The site addressed on the ubiquinone/menaquinone biosynthesis C-methyltransferase UbiE posed a problem of mixed chemistry. An accessible β-strand offered backbone hydrogen bonds, but it lay between a patch of aromatic and proline residues and a helix bearing arginines. A binder had to cover the nonpolar surface while accommodating the polar and charged groups beside it.

The target sequence was: MQQHSTPASDSDASTTHFGFQSVPENEKARKVAEVFHSVASRYDVMNDLMSGGLHRAWKAFTIGRAAIRPGMKVLDIAGGTGDLAKAFARRAGATGEVWLTDINDSMLRVGRDRLTDAGLLLPTAVCDAERLPFPSGYFDRVSVAFGLRNMTHKDRALAEMTRVLKPGGKLLVLEFSRVAKPLAPVYDWYSFNILPWLGKKVAGDEASYRYLAESIRMHPDQDTLADMMRTAGLERVQYFNLTAGVVALHEGVRLG

The starting binder was a 123-residue nanobody (VHH): EVQLLESGGGEVQPGGSLRLSCAASGFSVSGSVMSWYRQAPGKQREWVSTIFIKGTTFYAESVKGRFTISRDNAKNTLYLQMSSLRAEDTAVYYCAKYKVDGDIISFLPPDYWGQGTLVTVKP

In silico complex, binder last:
């Protein structure tokens, strides 16, 4: 079969980034899973230390922009320990459908258990966002919080997130981004010196938190990500800088 | 040991119907997420349909309305009822099982595949 109708197609030996390290694409999902397996049980403590407690405010803003209504079908990608999925499920109500998904089964177990303890039984799946196991046009909302930076082919993941949205549906991407230039040196010092050290002392895993700092630097800035979302077919793409650009919330609508 | 045995393939006229069966052993179909895939000559294997533990079903757009996935828990068998068959449905059809751990489903490719059953729709 002729496979070369596209001159720019990748080879099987293509590489991608894992922090500042180049790795073969076929290994990135495994290496990402290893990082998240090692930190899953201590995630909330380290999130509070990394963000000075602000991650809860960033998530609250995201929940507001999602505008979840009773009966909506919502997909939470890289949902982690279930914080957003819980809030989405409360708002979607008994007639809604909220899926908790992640590539990391250890984090999903924590999230599933937390949701169960809160009286919520959500469909929960380990899946690869680059090949979502859902039909086209199924969800009213798709959300990915603090997961997109880790994906091998962000363009494929965004295309899949767009594909599974209904016309009129909204994608929300909450992710670390480019901080304002006057703050960048302080933020870089904190990210590369304090966070890995705290990861070593609190979570016993300096390497995973160094990976976090590095993966943030390799992630597209606000304007680049907005352009990637438009390329995936989303319309009315905009973003909101949070905490001077430490985090950005991007949103886009599938119109057709 | 998990085994999946497809049957029911064959030659059919356009517009015809076939029912594919996938006899499962080593696990319960009622406790699993299962799919049908197909592979046309010279093409990549493509997803056709999935049935979830609670019975929810999903279909690829190309087969929606023509194919029905179902299961018989007493016979431990998965089915694909195909109707209004077209030439482009010609393929080897595979039954697949996903890993399920408690109520967490893993879609990081299927754990197990059947051997396949050939469906040929005359041009």
């Amino acid at each position: 079969m002729q496979q070369h109708s596209t001159p720019a197609s990748d080879s099987d030996a293509s590489t991608t980034h894992f922090g500042f390290q180049s790795v073969p694409e076929n290994e990135k999902a495994r290496k990402v899973a290893e990082v998240f397996h090692s930190v899953a049980s201590r995630y909330d403590v380290m999130n509070d230390l990394m963000s000075g407690g602000l991650h809860r405010a960033w998530k609250a803003f995201t929940i507001g922009r999602a505008a979840i209504r009773p009966g909506m079908k919502v997909l939470d990608i890289a949902g982690g320990t279930g914080d957003l999925a819980k809030a989405f499920a409360r708002r979607a109500g008994a007639t809604g459908e909220v899926w908790l998904t992640d590539i990391n089964d250890s984090m999903l177990r924590v999230g599933r258990d937390r949701l169960t303890d809160a009286g919520l039984l959500l469909p929960t799946a380990v899946c690869d966002a680059e090949r979502l196991p859902f039909p086209s046009g199924y969800f009213d909302r798709v959300s990915v919080a603090f997961g997109l930076r880790n994906m091998t082919h962000k363009d494929r993941a965004l295309a899949e997130m767009t594909r599974v949205l209904k016309p009129g549906g909204k994608l929300l991407v909450l992710e670390f981004s480019r901080v304002a230039k006057p703050l960048a040196p302080v933020y870089d010092w904190y990210s590369f010196n304090i966070l890995p050290w705290l990861g070593k002392k609190v979570a016993g895993d300096e390497a995973s938190y160094r990976y976090l700092a590095e993966s943030i630097r390799m992630h597209p800035d606000q304007d680049t990500l907005a352009d990637m979302m438009r390329t995936a077919g989303l319309e009315r793409v905009q973003y909101f800088n949070l905490t001077a650009g430490v985090v950005a919330l991007h949103e886009g609508v599938r119109l057709g | 040991e998990v085994q999946l045995l497809e049957s029911g393939g064959g030659e059919v006229q356009p517009g015809g119907s076939l029912r594919l069966s996938c006899a499962a052993s080593g696990f319960s179909v009622s406790g699993s997420v299962m799919s049908w895939y197909r592979q046309a000559p010279g093409k990549q294997r493509e997803w056709v349909s999935t049935i979830f533990i609670k019975g929810t079903t999903f279909y690829a757009e190309s087969v929606k309305g023509r194919f029905t996935i179902s299961r018989d828990n007493a016979k431990n068998t998965l089915y694909l009822q195909m109707s209004s068959l077209r030439a482009e449905d010609t393929a080897v059809y595979y039954c697949a099982k996903y890993k399920v751990d408690g109520d967490i489903i893993s879609f990081l490719p299927p754990d197990y595949w059947g051997q396949g059953t050939l469906v040929t729709v005359k041009p």

Residues were numbered sequentially along each chain, not by an antibody scheme. All structures and binding outcomes were predictions, with no measurements behind them. Each step made one substitution in the template, meaning the best design up to that point, and was judged against it.

## Step 1: F58→R

As far as predicted binding went, F58→R was detrimental. In the template, this CDR2 phenylalanine rested against the target's F134, P135 and Y138, whereas the variant could not be placed reliably. A charged, flexible side chain was probably a poor partner for that cluster of rings.

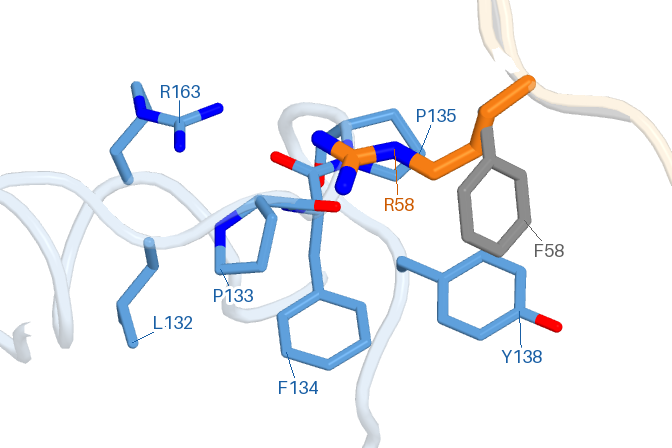
F58→R laid onto the template's pose near target F134, P135 and Y138, with the old side chain gray, the new one orange and target residues blue. These views use one predicted model apiece and draw its polar contacts as dashes; the text follows the consensus of the predictions, so the two can differ.

## Step 2: D101→E

The D101→E mutant looked, in the predictions, no better or worse than the template. Both acids formed a salt bridge from CDR3 to the target's R109, suggesting that the pairing could absorb an extra methylene group. The template kept aspartate.

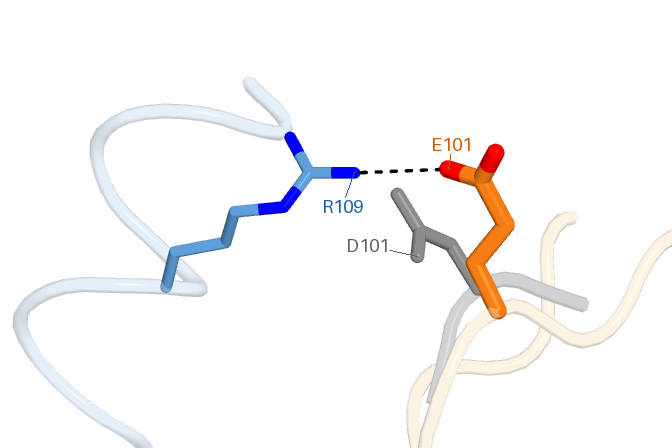
D101→E beside target R109.

## Step 3: I105→W

The binder with I105→W was expected to bind far less avidly than the template. The backbone of I105, in CDR3, had hydrogen-bonded to T124 and V126 of the target strand, and with tryptophan no dependable binding arrangement emerged. Although those bonds did not involve the side chain, a bulky indole may have kept the two backbones from approaching.

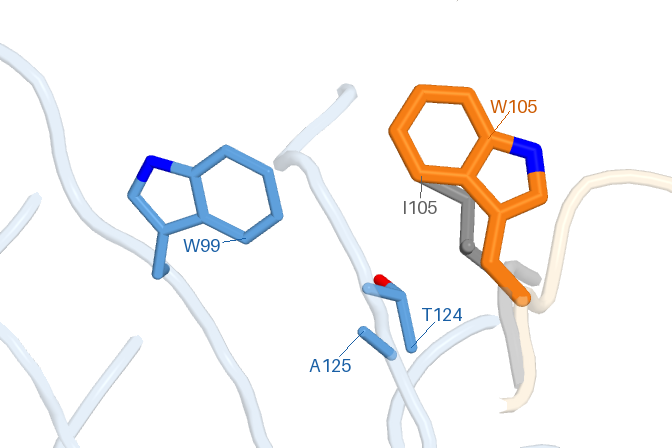
I105→W with target W99, T124 and A125.

## Step 4: Y59→P

The Y59→P variant was computed to engage the target about as strongly as the template did. This CDR2 tyrosine had no persistent target contact, and proline only grazed the target's P135. The binder shifted and its I104 lost contact with target L108, apparently at little net cost. The substitution was not retained.

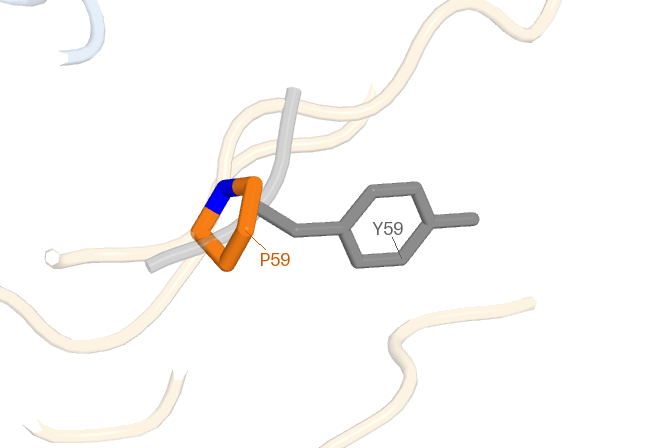
Y59→P, with no target residue near enough to be drawn.

## Step 5: I105→L

When I105→L was applied, predicted binding went down. The template's backbone bonds to target T124 and V126 gave way to an uncertain placement, even though leucine matched isoleucine in size. Together with the tryptophan result, this suggested that shape mattered: β-branched isoleucine may have favored the extended conformation needed for strand pairing.

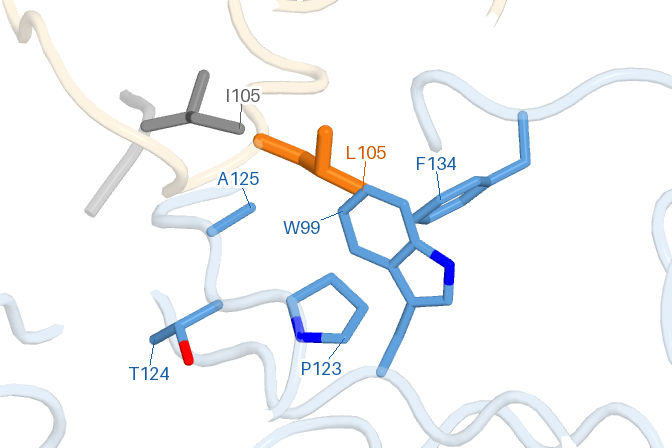
I105→L laid onto the template's pose near target W99, T124 and A125.

## Step 6: L108→V

In terms of modelled binding, L108→V was beneficial. The binder's leucine, in CDR3, had lain against target V126, C127 and D128; valine kept the latter two contacts, and the pose shifted. The shorter side chain plausibly let the loop settle more comfortably against the end of the strand. This variant became the template.

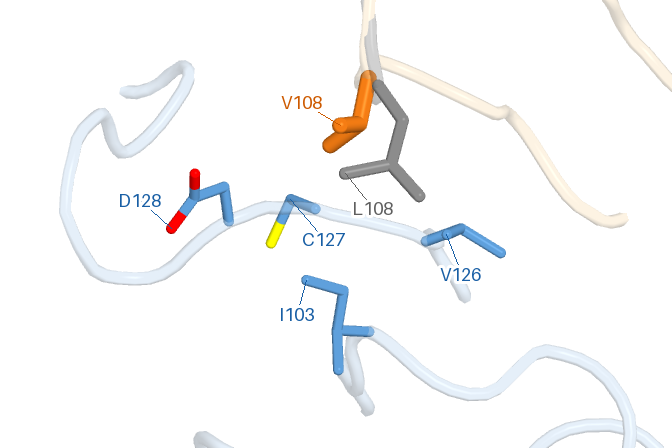
Binder L108→V with target I103, V126, C127 and D128.

## Step 7: V108→R

The V108→R mutant looked like a large setback for predicted affinity. Valine had fitted against target C127 and D128, but arginine yielded no trustworthy complex. A salt bridge to that aspartate was conceivable, yet the long, charged side chain probably could not be accommodated.

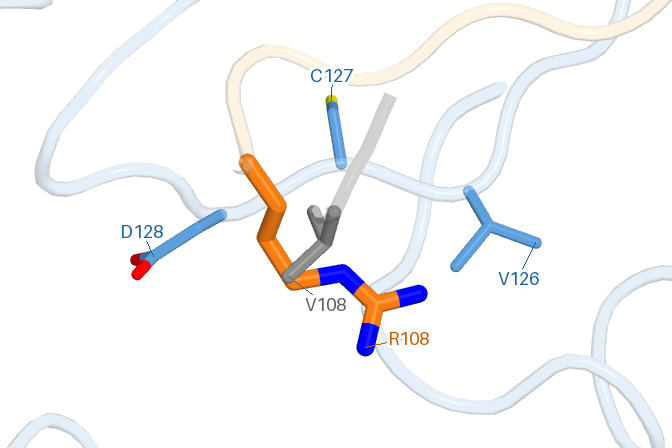
V108→R laid onto the template's pose near target V126, C127 and D128.

## Step 8: F52→G

With F52→G, the binder was predicted to bind much less avidly than the template. The CDR2 phenylalanine had leaned on the target's W99, and without it the binder had no well-defined position. Loss of aromatic packing was the likeliest cause, although glycine may also have loosened the loop.

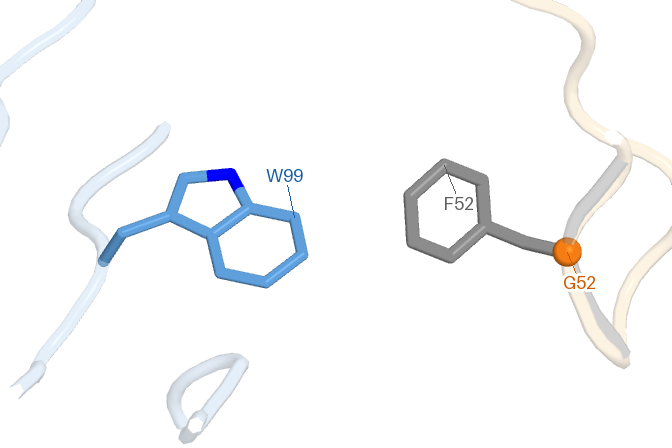
F52→G laid onto the template's pose beside target W99.

## Step 9: V108→M

The V108→M variant engaged the target less strongly than the template in the computed comparison. Methionine preserved the contacts with target C127 and D128 and also reached target I103. Touching more of the surface thus brought no advantage, consistent with a position suited to a compact side chain.

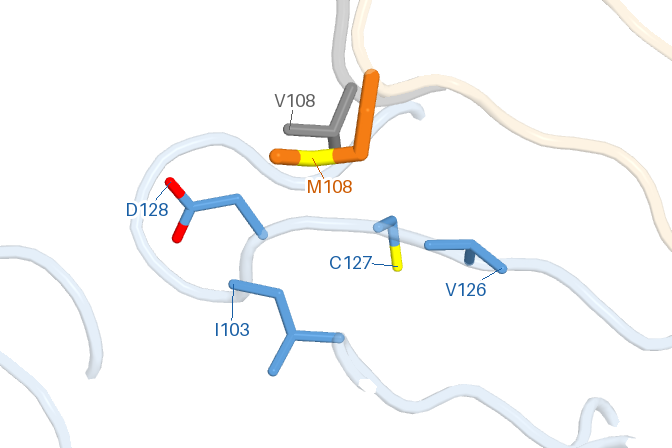
V108→M with target I103, V126, C127 and D128.

## Step 10: I104→Q

On introducing I104→Q, expected binding fell sharply. This CDR3 isoleucine had packed against R109 of the target helix and T124 of the target strand, while the glutamine variant could not be positioned with confidence. Isoleucine presumably covered the nonpolar portions of those residues, where an amide would have shed water with little compensation.

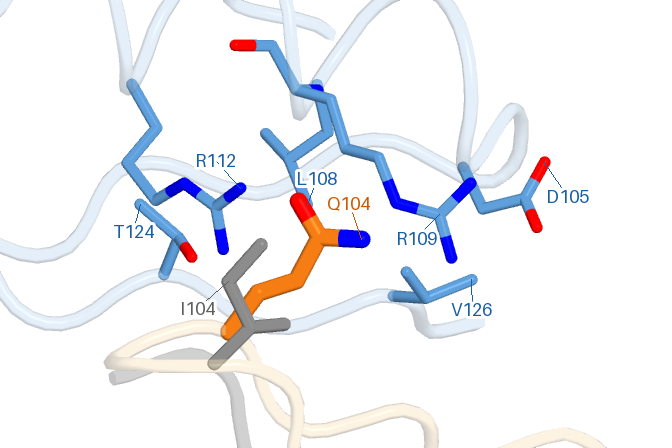
I104→Q among target L108, R109, R112, T124 and V126.

## Step 11: F58→M

For predicted binding, F58→M was unfavorable. Methionine still met the target's F134 and P135 but lost the contact that phenylalanine had made with target Y138. Since arginine had also fared poorly here, the patch appeared to prefer a broad aromatic face, with hydrophobicity alone being insufficient.

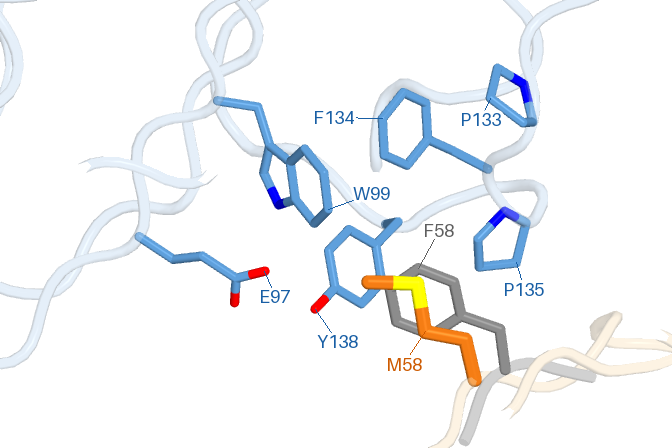
F58→M with target W99, F134, P135 and Y138.

## Step 12: F107→Y

The F107→Y mutant looked far worse than the template in the predictions. In CDR3, F107 had nestled against target A125 and P133 while its backbone hydrogen-bonded to target V126. Adding a single hydroxyl left no reliable bound arrangement, which suggested that the ring tip occupied a tight, nonpolar space.

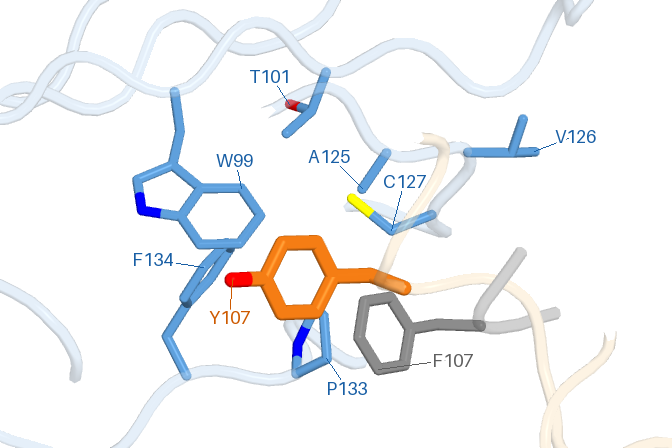
F107→Y laid onto the template's pose near target A125, V126, C127 and P133.

## Step 13: D103→G

The binder carrying D103→G was expected to bind more avidly than the template. The CDR3 aspartate had packed against target R112 and formed a salt bridge with it, whereas glycine merely brushed target T124. Its neighbors, however, gained contacts: binder G102 made a backbone hydrogen bond to target R112, binder I104 met the same arginine, and binder I105 reached target W99. Glycine's flexibility probably allowed a fit worth more than the lost ion pair. The substitution was carried forward.

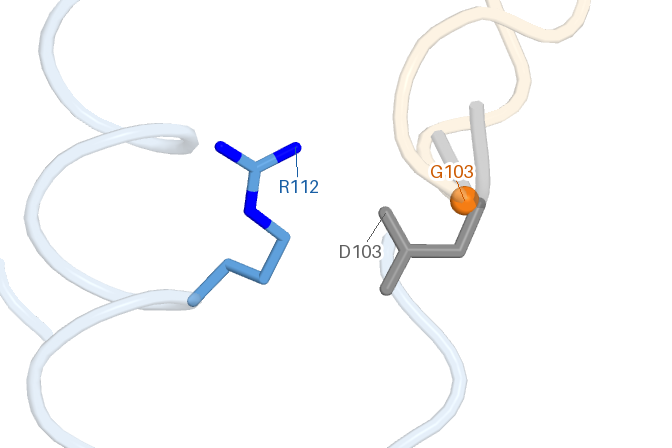
Binder D103→G beside target R112.

## Step 14: V108→I

The V108→I variant was modelled as engaging the target less strongly than the template did. Isoleucine added target I103 and V126 to valine's contacts with C127 and D128. Because it shared valine's β-branching, its extra carbon was the probable liability, in keeping with the other large residues tried here.

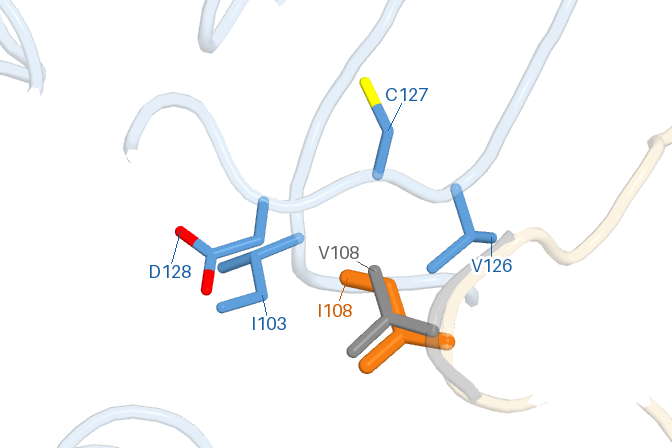
V108→I with target I103, V126, C127 and D128.

## Step 15: Y98→H

When Y98→H was applied, predicted binding went up. Neither residue at this CDR3 position touched the target consistently. Elsewhere, binder F58 gained contact with target W99 and binder E61 with target S136, while binder W47 lost target P135. The effect seemed indirect, and the contacts did not reveal its mechanism. Histidine entered the template.

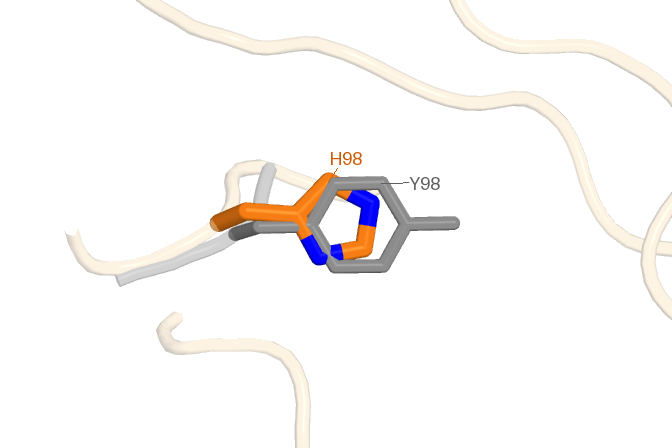
Y98→H, with no target residue near enough to be drawn.

## Step 16: G31→T

As far as computed binding went, G31→T was neutral. This CDR1 position made no lasting target contact before or after. In the binder's framework, R45 gained a backbone hydrogen bond to target R131 and W47 regained target P135, without evident benefit. The template kept glycine.

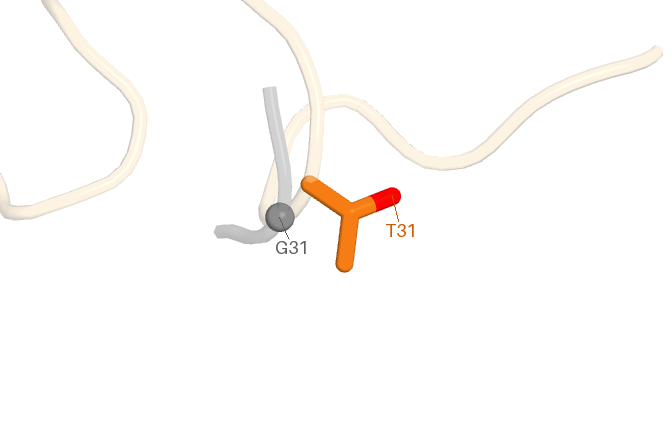
G31→T, with no target residue near enough to be drawn.

## The resulting design

The best design combined L108→V + D103→G + Y98→H. It was predicted to bind far better than the starting nanobody, and its interface was modelled with confidence.

Its sequence was: EVQLLESGGGEVQPGGSLRLSCAASGFSVSGSVMSWYRQAPGKQREWVSTIFIKGTTFYAESVKGRFTISRDNAKNTLYLQMSSLRAEDTAVYYCAKHKVDGGIISFVPPDYWGQGTLVTVKP

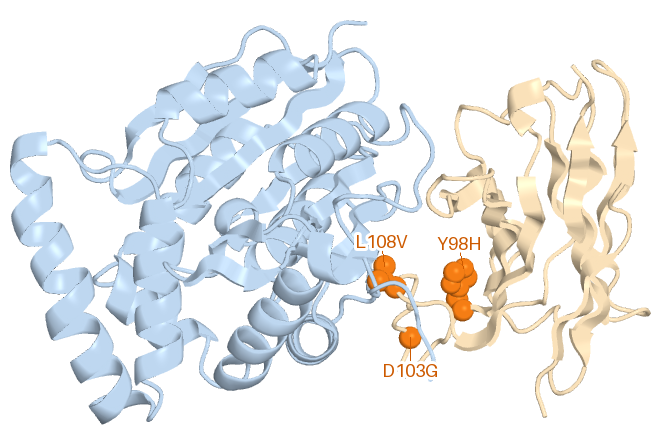
The final complex, with the target pale blue, the binder pale orange and the substitutions at binder positions 98, 103 and 108 as orange spheres.

The predictions favored a binder whose CDR3 paired with the target strand, through backbone bonds from I105 to target T124 and V126 and from F107 to target V126. Around this pairing, they preferred closely fitted nonpolar side chains: isoleucine at 104 against target L108, R109, R112 and T124, isoleucine at 105, phenylalanine at 107 against target A125 and P133, and compact valine at 108 against target I103, C127 and D128.

On one flank, the binder's aromatic F52 and F58 together covered target W99, F134, P135 and Y138, with framework W47 and E61 making adjacent contacts. On the other, either acid at binder position 101 paired with target R109, and glycine at 103 accompanied a bond from the loop backbone to target R112. Histidine was preferred to tyrosine at binder position 98, despite making no steady contact.

The predictions disfavored removing the binder's rings at 52 or 58, adding polarity at 104 or 107, reshaping or enlarging the side chain at 105, and exceeding valine's size at 108. At this site, the fit of each side chain appeared to matter more than how many target residues it touched.